A binder at this site has to deal with two kinds of surface side by side: a helix bearing exposed leucine and aromatic side chains, and a loop rich in serine and acidic residues. The target is the UPF0102 protein SAMN02745247_02071 from Butyrivibrio hungatei, and the binder is an antibody Fv. All structures and effects described here come from comparing computer-predicted interfaces, and none is measured.

Target sequence: MSSKEIGKWYEIVAREYIKSNGGRILDANFRAKCGEIDIIAGDGEYLCFIEVKYRKDAKYGGPEAAVSLSKQKKICKTSLFYLLCHSLSEDIPIRYDVISISGEQDSVSIHWDKDSFDFI

Starting design: VH: QVKLVESGGGVVQPGRSLRLSCEASGFTLSKYFMHWVRQAPGKGLEWVAVINDEFDFEYYADSVKGRFTISRDNSKNTVFMQMDSLRAEDTAVYYCHRQGWPTRDYFDYWGQGTLVTVSS VL: DIQMTQSPSTLSASVGDRVTITCRASQSIYTALAWYQQKAGKAPKLLIYKASSLQSGVPSRFSGSGSETDFTLTISSLQPDDVATYYCQQHYNFPRTFGQGTKVEIK

Here is the predicted structure of the unmutated complex.
Amino acid sequence: MSSKEIGKWYEIVAREYIKSNGGRILDANFRAKCGEIDIIAGDGEYLCFIEVKYRKDAKYGGPEAAVSLSKQKKICKTSLFYLLCHSLSEDIPIRYDVISISGEQDSVSIHWDKDSFDFI
Amino acid sequence: QVKLVESGGGVVQPGRSLRLSCEASGFTLSKYFMHWVRQAPGKGLEWVAVINDEFDFEYYADSVKGRFTISRDNSKNTVFMQMDSLRAEDTAVYYCHRQGWPTRDYFDYWGQGTLVTVSS
Amino acid sequence: DIQMTQSPSTLSASVGDRVTITCRASQSIYTALAWYQQKAGKAPKLLIYKASSLQSGVPSRFSGSGSETDFTLTISSLQPDDVATYYCQQHYNFPRTFGQGTKVEIK
Repeated sequence: MSSKEIGKWYEIVAREYIKSNGGRILDANFRAKCGEIDIIAGDGEYLCFIEVKYRKDAKYGGPEAAVSLSKQKKICKTSLFYLLCHSLSEDIPIRYDVISISGEQDSVSIHWDKDSFDFI
Repeated sequence: QVKLVESGGGVVQPGRSLRLSCEASGFTLSKYFMHWVRQAPGKGLEWVAVINDEFDFEYYADSVKGRFTISRDNSKNTVFMQMDSLRAEDTAVYYCHRQGWPTRDYFDYWGQGTLVTVSS
Repeated sequence: DIQMTQSPSTLSASVGDRVTITCRASQSIYTALAWYQQKAGKAPKLLIYKASSLQSGVPSRFSGSGSETDFTLTISSLQPDDVATYYCQQHYNFPRTFGQGTKVEIK
């Protein structure tokens, strides 16, 4: 698979996994000058800003699975822009999640780490 | 005190151009969503365009996309709207509007409007 | 685009009457709804923001309620000063969209 085909594939995998676990996809690939957010979804009462990570290696949970502090800051700033664009109440609970996907197309491991980091 | 003053309206023929100005005082433009909203004679309100400098964001109503350009000059604390290829249906009072989304109080400010008439 | 359907188009009532104006969104906008009052020849004036929060300086006879898709502006006791056209506006998505307006008159 090309890089473009792999990117499209794991984005689809992540969105389908969210839906099959009760989430509602609200937006995908939200872009602003300050950063981008891979998936924006509802999960119960939470508005979730979700980073999707893919590794071909089926090994999961090592240090390389973590979202860097720099990326966390970009996601948080971009989420503020999203909230302002939509004039959302500060009372809406928000959450920052990471979905990790590892393995090959026929045998993937998916982990949805809810509340993976706090607003910074 | 916050004040918005529009200027640049007038009578023009179809196909011509006008540039509207909105001079702001009492606040820093770059932190706010600044809008143009129009109202045709005897009709309701129609949202036209928005600019937010902090996030490098612009958005246009479909009815004006490709013909109107919103911009700002922060040194003059002024928002502009360049209106090209004007049509009869662009005839309206054009209001400058500051959208606030305050954490405590929502303060919404409007200018008094400037009339644009497009007729043969 | 999110369509805002406002009802009624025109409302005629007596001084002291309770007046109710409704606004329906074509999709959920949570509480991202504002109510504006516009008197003839004037710019709009914000009455209610975040669906139910009363703007500073607005008389307490005005109130707003609703969430998701169905919203209501209520004037508990209509006064002569309330003769105006009222608009709802969603500010959840771009483009922002207004209801078509409700003209309130005194009988």

Binder residues are marked HC (heavy chain) or LC (light chain) and numbered sequentially along each chain. Unmarked residues belong to the target.

At the start, which serves as the initial running best, HC Phe33, HC Phe55 and HC Phe57 gather around helical Phe81 and Leu84, while HC Asp56 forms a salt bridge with Lys33. CDR-L3 meets Cys85, His86 and Ser87, where the helix gives way to the loop, and HC Trp101 also rests on Ser87.

The first variant has histidine in place of HC Phe33, and predicted affinity decreases sharply. This CDR-H1 phenylalanine packs against Phe81 and Leu84, whereas the histidine variant cannot be placed with confidence. A polar imidazole is probably a poor partner for these nonpolar side chains.

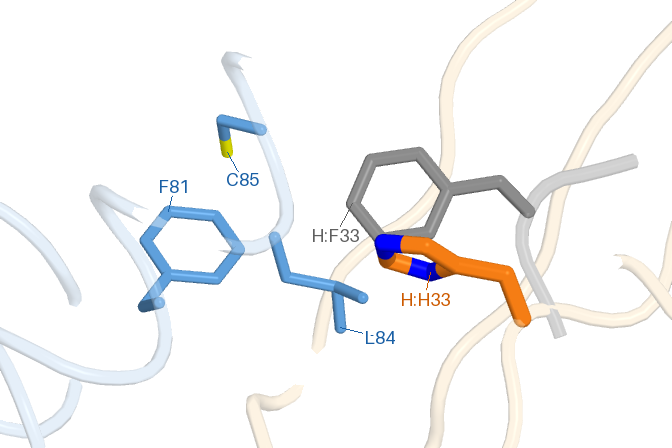
Histidine in place of HC Phe33 near Phe81, Leu84 and Cys85, with the old side chain gray, the new one orange and target residues blue. Throughout, dashed lines are the polar contacts of just the one model drawn; some don't hold up in repeat predictions, and the text doesn't count them.

With tryptophan in place of LC Tyr92, predicted affinity is essentially unchanged. The indole preserves this CDR-L3 position's packing on His86 and its backbone hydrogen bond to that residue, and also reaches Leu88. A larger ring seems to fit without adding any advantage, so tyrosine stays.

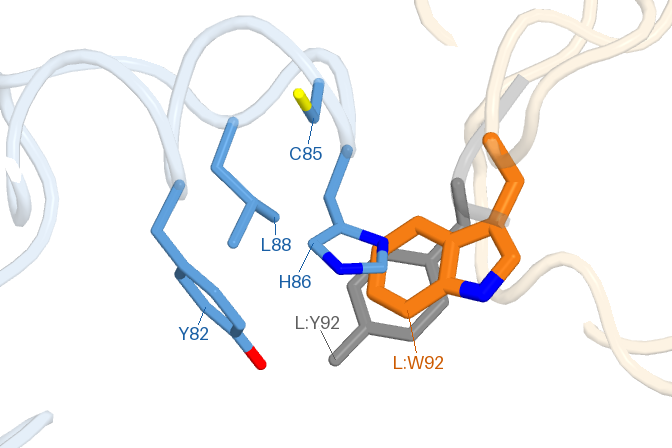
Tryptophan in place of LC Tyr92, with Tyr82, Cys85, His86 and Leu88.

Leucine in place of LC Tyr92 is expected to reduce affinity greatly. No reliable binding mode emerges, even though leucine has the same backbone groups to offer His86. Together with the tryptophan result, this suggests that His86 needs a flat aromatic face against it.

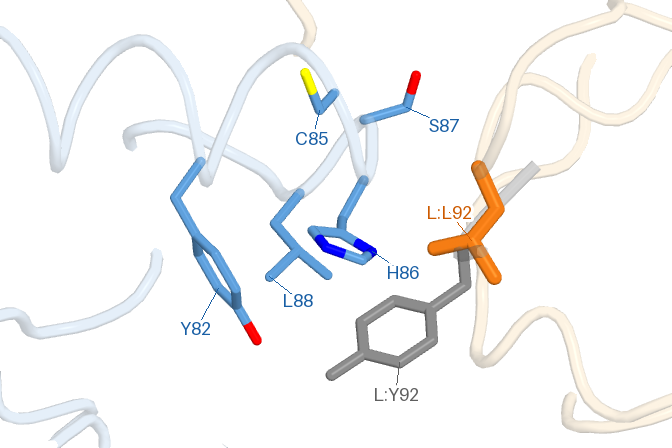
Leucine in place of LC Tyr92, with Tyr82 and Cys85 through Leu88.

For aspartate in place of LC Arg96, the predicted effect is strongly negative. The CDR-L3 arginine donates a hydrogen bond to the backbone of Cys85, and without it the complex has no well-defined arrangement. Carbonyls at the end of a helix welcome a positive donor, and a short carboxylate would likely be repelled.

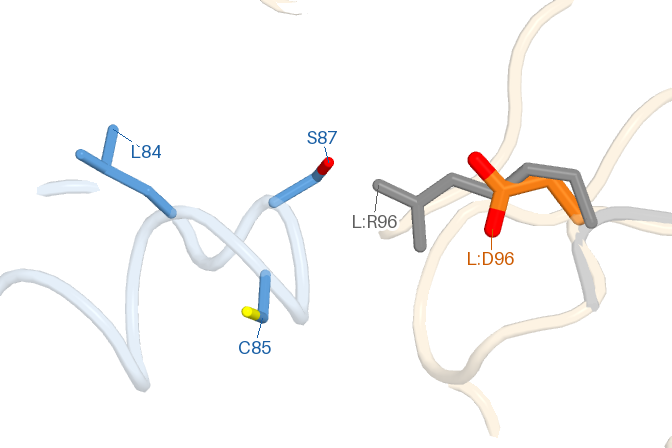
Aspartate in place of LC Arg96, laid onto the earlier design's pose, with Leu84, Cys85 and Ser87.

A variant combining tryptophan in place of HC Asp56, methionine in place of HC Phe57 and threonine in place of LC His91 is expected to be a far weaker binder. The original residues supply, respectively, the Lys33 salt bridge, packing on Phe81 and hydrogen bonds to Ser87. The new orientation is uncertain, and no single replacement can be blamed, although tryptophan clearly cannot pair with the lysine's charge.

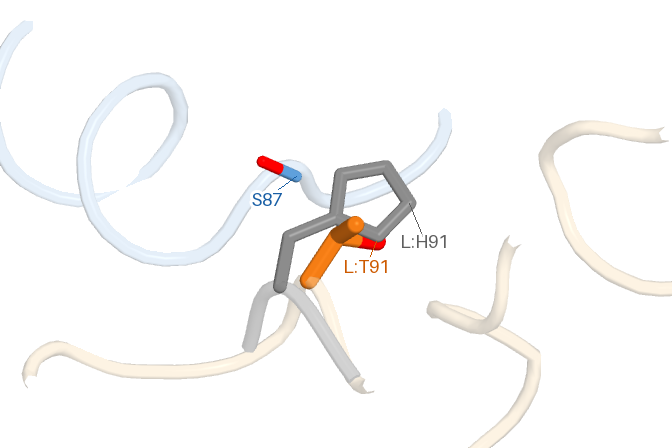
Threonine in place of LC His91, laid onto the earlier design's pose, with Ser87.

Proline in place of HC Phe55 makes the modelled interface deteriorate severely. The phenyl ring in CDR-H2 lies across Phe81 and Leu84, and the variant has no dependable fit. Proline offers much less surface to the helix and may also distort the binder's loop.

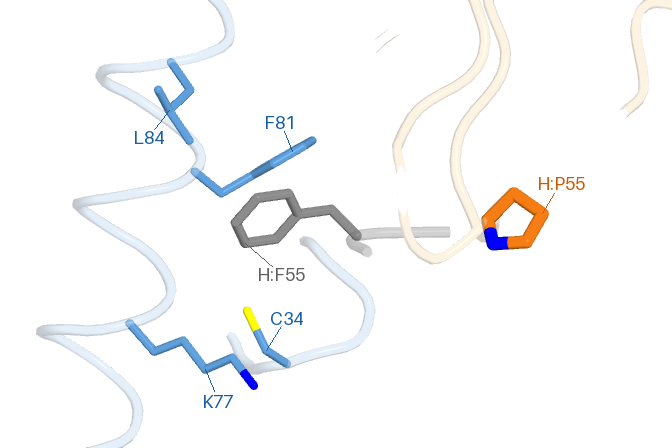
Proline in place of HC Phe55, laid onto the earlier design's pose, with Cys34, Lys77, Phe81 and Leu84.

With isoleucine in place of LC Phe94, predicted affinity decreases. Phenylalanine packs on Cys85, which the shorter, branched isoleucine only grazes. HC Thr103 gains a contact with Glu90, but this apparently does not make up for the looser fit around the cysteine.

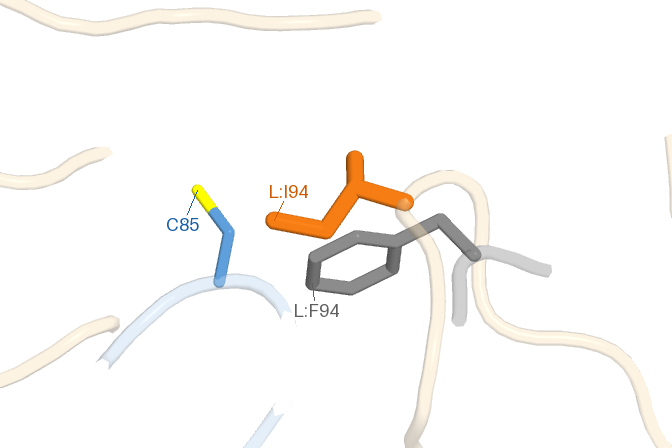
Isoleucine in place of LC Phe94, with Cys85.

Asparagine in place of LC His91 is expected to enhance affinity, and this variant becomes the running best. The backbone hydrogen bond to Ser87 survives, while the histidine's additional hydrogen bond to it disappears. The contacts alone do not explain the gain, though a compact amide may sit more easily beside the serine.

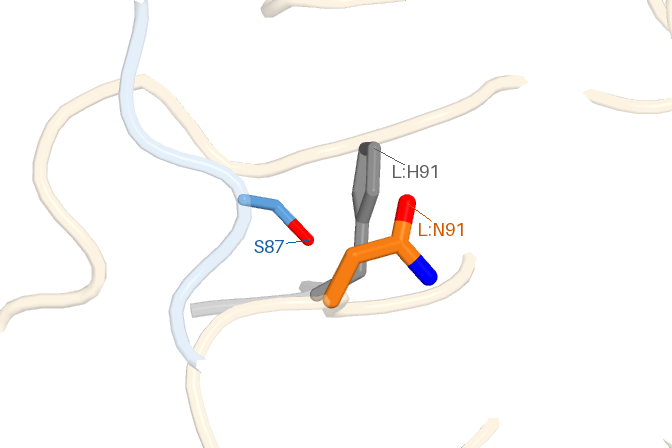
Asparagine in place of LC His91, with Ser87.

On that background, leucine in place of HC Phe55 gives what is expected to be a weaker binder. Phenylalanine here spans Lys77, Phe81 and Leu84, but leucine lands on the target's Phe30 and Ala32 as the binder shifts. HC Phe33 loses Phe81, and Lys33 trades HC Asp56 for a salt bridge with HC Asp53 and contacts with HC Glu54. Hydrophobic character alone seems insufficient to hold this position on the helix.

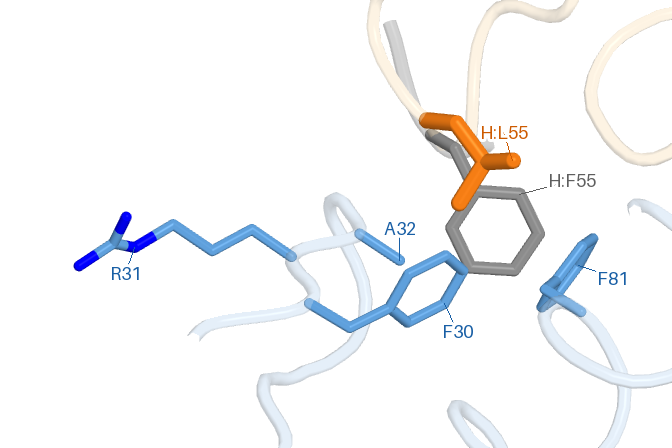
Leucine in place of HC Phe55, with the old binder laid onto the new pose and Phe30, Arg31, Ala32 and Phe81 drawn.

The modelled interface improves with leucine in place of HC Phe33, which is carried forward into the running best. Leucine gives up Phe81 but stays on Leu84, and HC Gln99 in CDR-H3 gains a hydrogen bond to Ser87. A smaller side chain may let the loops settle closer while keeping the nonpolar character that histidine lacks.

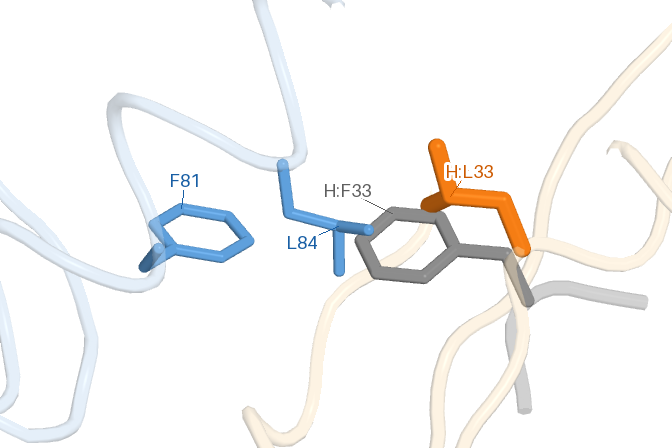
Leucine in place of HC Phe33, with Phe81 and Leu84.

Threonine in place of HC Phe55, arginine in place of LC Tyr92 and glutamate in place of LC Arg96 together lower predicted affinity drastically. In the running best, HC Phe55 covers Cys34, Lys77, Leu80, Phe81 and Leu84, LC Tyr92 holds His86, and LC Arg96 hydrogen-bonds to Ser87 and the Cys85 backbone. No convincing complex forms without them. Each position has already proved sensitive, but their shares in this loss cannot be separated.

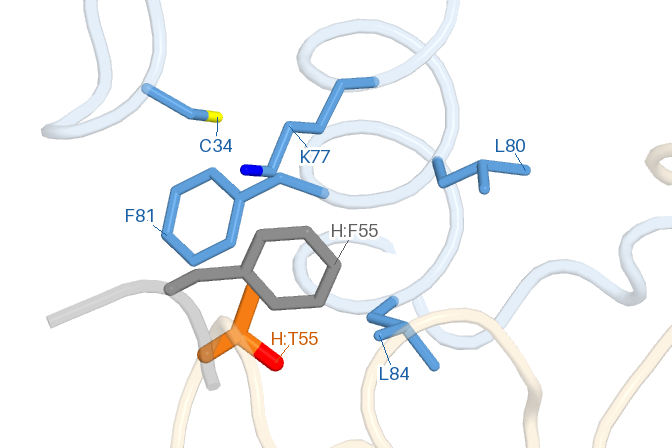
Threonine in place of HC Phe55, with Cys34, Lys77, Leu80, Phe81 and Leu84.

The predicted effect of glycine in place of HC Pro102 is about neutral, and the running best stands. This CDR-H3 proline only brushes Leu84, Ser87, Leu88 and Ser89, and glycine makes no lasting contact. The ring appears to contribute little.

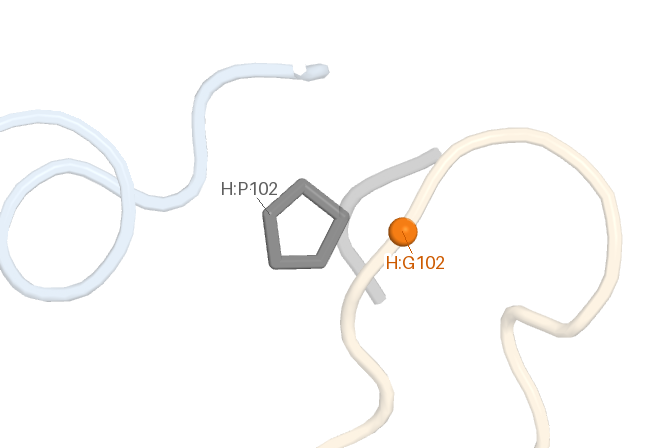
Glycine in place of HC Pro102, with the old binder laid onto the new pose and no target residue close enough to draw.

Predicted affinity increases with tyrosine in place of HC Trp101, glycine in place of HC Pro102 and valine in place of LC Ile29, and all three enter the running best. Tyrosine rests on Ser87 as tryptophan does, glycine skims the target loop, and neither CDR-L1 residue at position 29 touches the target consistently. Elsewhere, LC Tyr30 now packs on Leu26 in a strand, and LC Asn91 packs on Ser87. Smaller side chains may allow a closer approach. Glycine alone is neutral, so the gain presumably involves the other replacements or the combination.

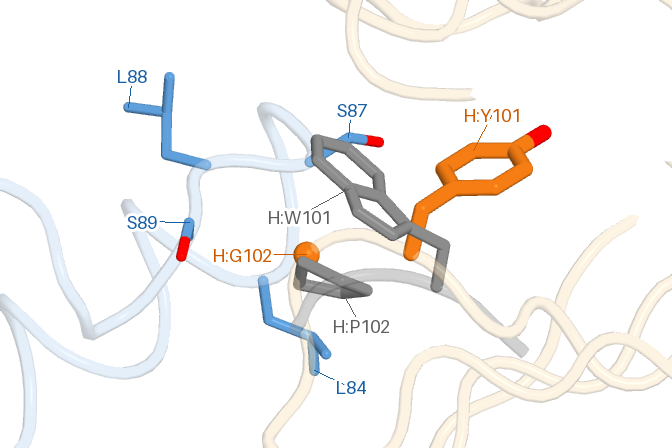
Tyrosine in place of HC Trp101 and glycine in place of HC Pro102, with Leu84, Ser87, Leu88 and Ser89.

Serine in place of HC Lys31, methionine in place of HC Leu33 and glutamine in place of HC Phe55 are jointly expected to reduce affinity steeply. Beforehand, the lysine only just reaches Leu84, the leucine packs on it, and the phenylalanine covers the helix from Lys77 to Leu84. Afterwards the binder's placement is unresolved. Losing the phenyl ring is a plausible cause, given the other results at HC position 55, but this variant does not isolate it.

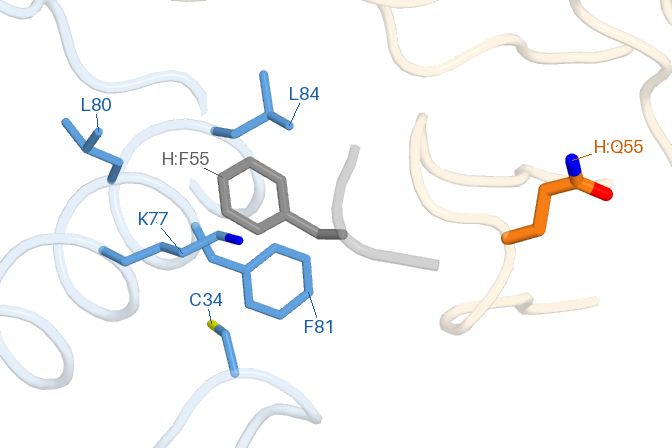
Glutamine in place of HC Phe55, laid onto the earlier design's pose, with Cys34, Lys77, Leu80, Phe81 and Leu84.

With leucine in place of HC Phe57, phenylalanine in place of HC Thr103 and threonine in place of LC Lys50, the modelled interface deteriorates greatly. Leucine still packs on Phe81, and the new phenylalanine reaches Leu80, Leu83, Leu84 and Glu90, where threonine merely grazes Leu84. However, the CDR-L2 lysine's contact with Ser89 vanishes, as does that of HC Asn52 with Leu84. The added packing does not rescue the design, and which replacement does the harm remains open.

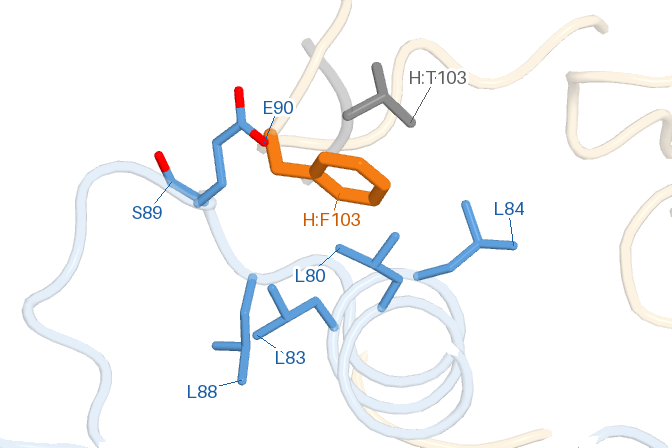
Phenylalanine in place of HC Thr103, with Leu80, Leu83, Leu84, Leu88, Ser89 and Glu90.

The best design overall carries HC Leu33, HC Tyr101, HC Gly102, LC Val29 and LC Asn91. Its interface is predicted with confidence, and it is expected to be a much stronger binder than the starting design.

Final design: VH: QVKLVESGGGVVQPGRSLRLSCEASGFTLSKYLMHWVRQAPGKGLEWVAVINDEFDFEYYADSVKGRFTISRDNSKNTVFMQMDSLRAEDTAVYYCHRQGYGTRDYFDYWGQGTLVTVSS VL: DIQMTQSPSTLSASVGDRVTITCRASQSVYTALAWYQQKAGKAPKLLIYKASSLQSGVPSRFSGSGSETDFTLTISSLQPDDVATYYCQQNYNFPRTFGQGTKVEIK

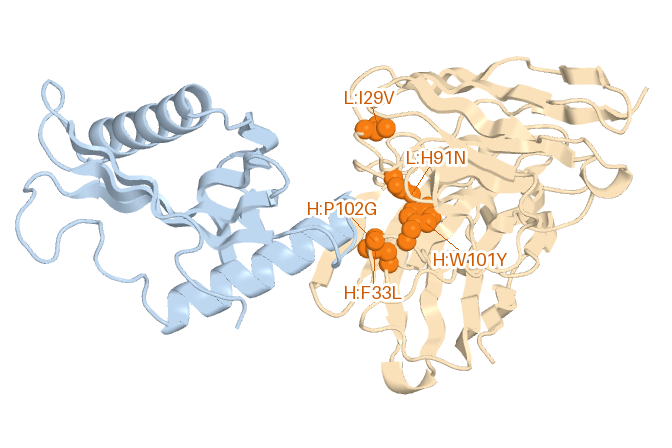
The whole final complex, with the target pale blue, the binder pale orange and the side chains that differ from the start as orange spheres.

On the helix, the predictions favor nonpolar cover of the right shape: phenylalanine at HC 55 across Lys77, Leu80, Phe81 and Leu84, and a compact leucine at HC 33 against Leu84. HC Phe57 on Phe81 and the salt bridge from HC Asp56 to Lys33 are retained, although neither is tested alone.

At the helix end, they favor an aromatic ring at LC 92 against His86, phenylalanine at LC 94 on Cys85, and arginine at LC 96 donating to the Cys85 backbone and Ser87. That serine is best met by a small amide at LC 91, with HC Gln99 and HC Tyr101 alongside. The final model also has LC Tyr92 hydrogen-bonded to Tyr82, and HC Tyr106 and LC Lys50 meeting Ser89.

The predictions argue against giving up the aromatic rings at HC 55, LC 92 and LC 94, placing polar histidine at HC 33, or putting an acid at LC 96. Extra contacts alone are no sign of higher predicted affinity, and the replacements that prevail here all make side chains smaller while leaving those anchors intact.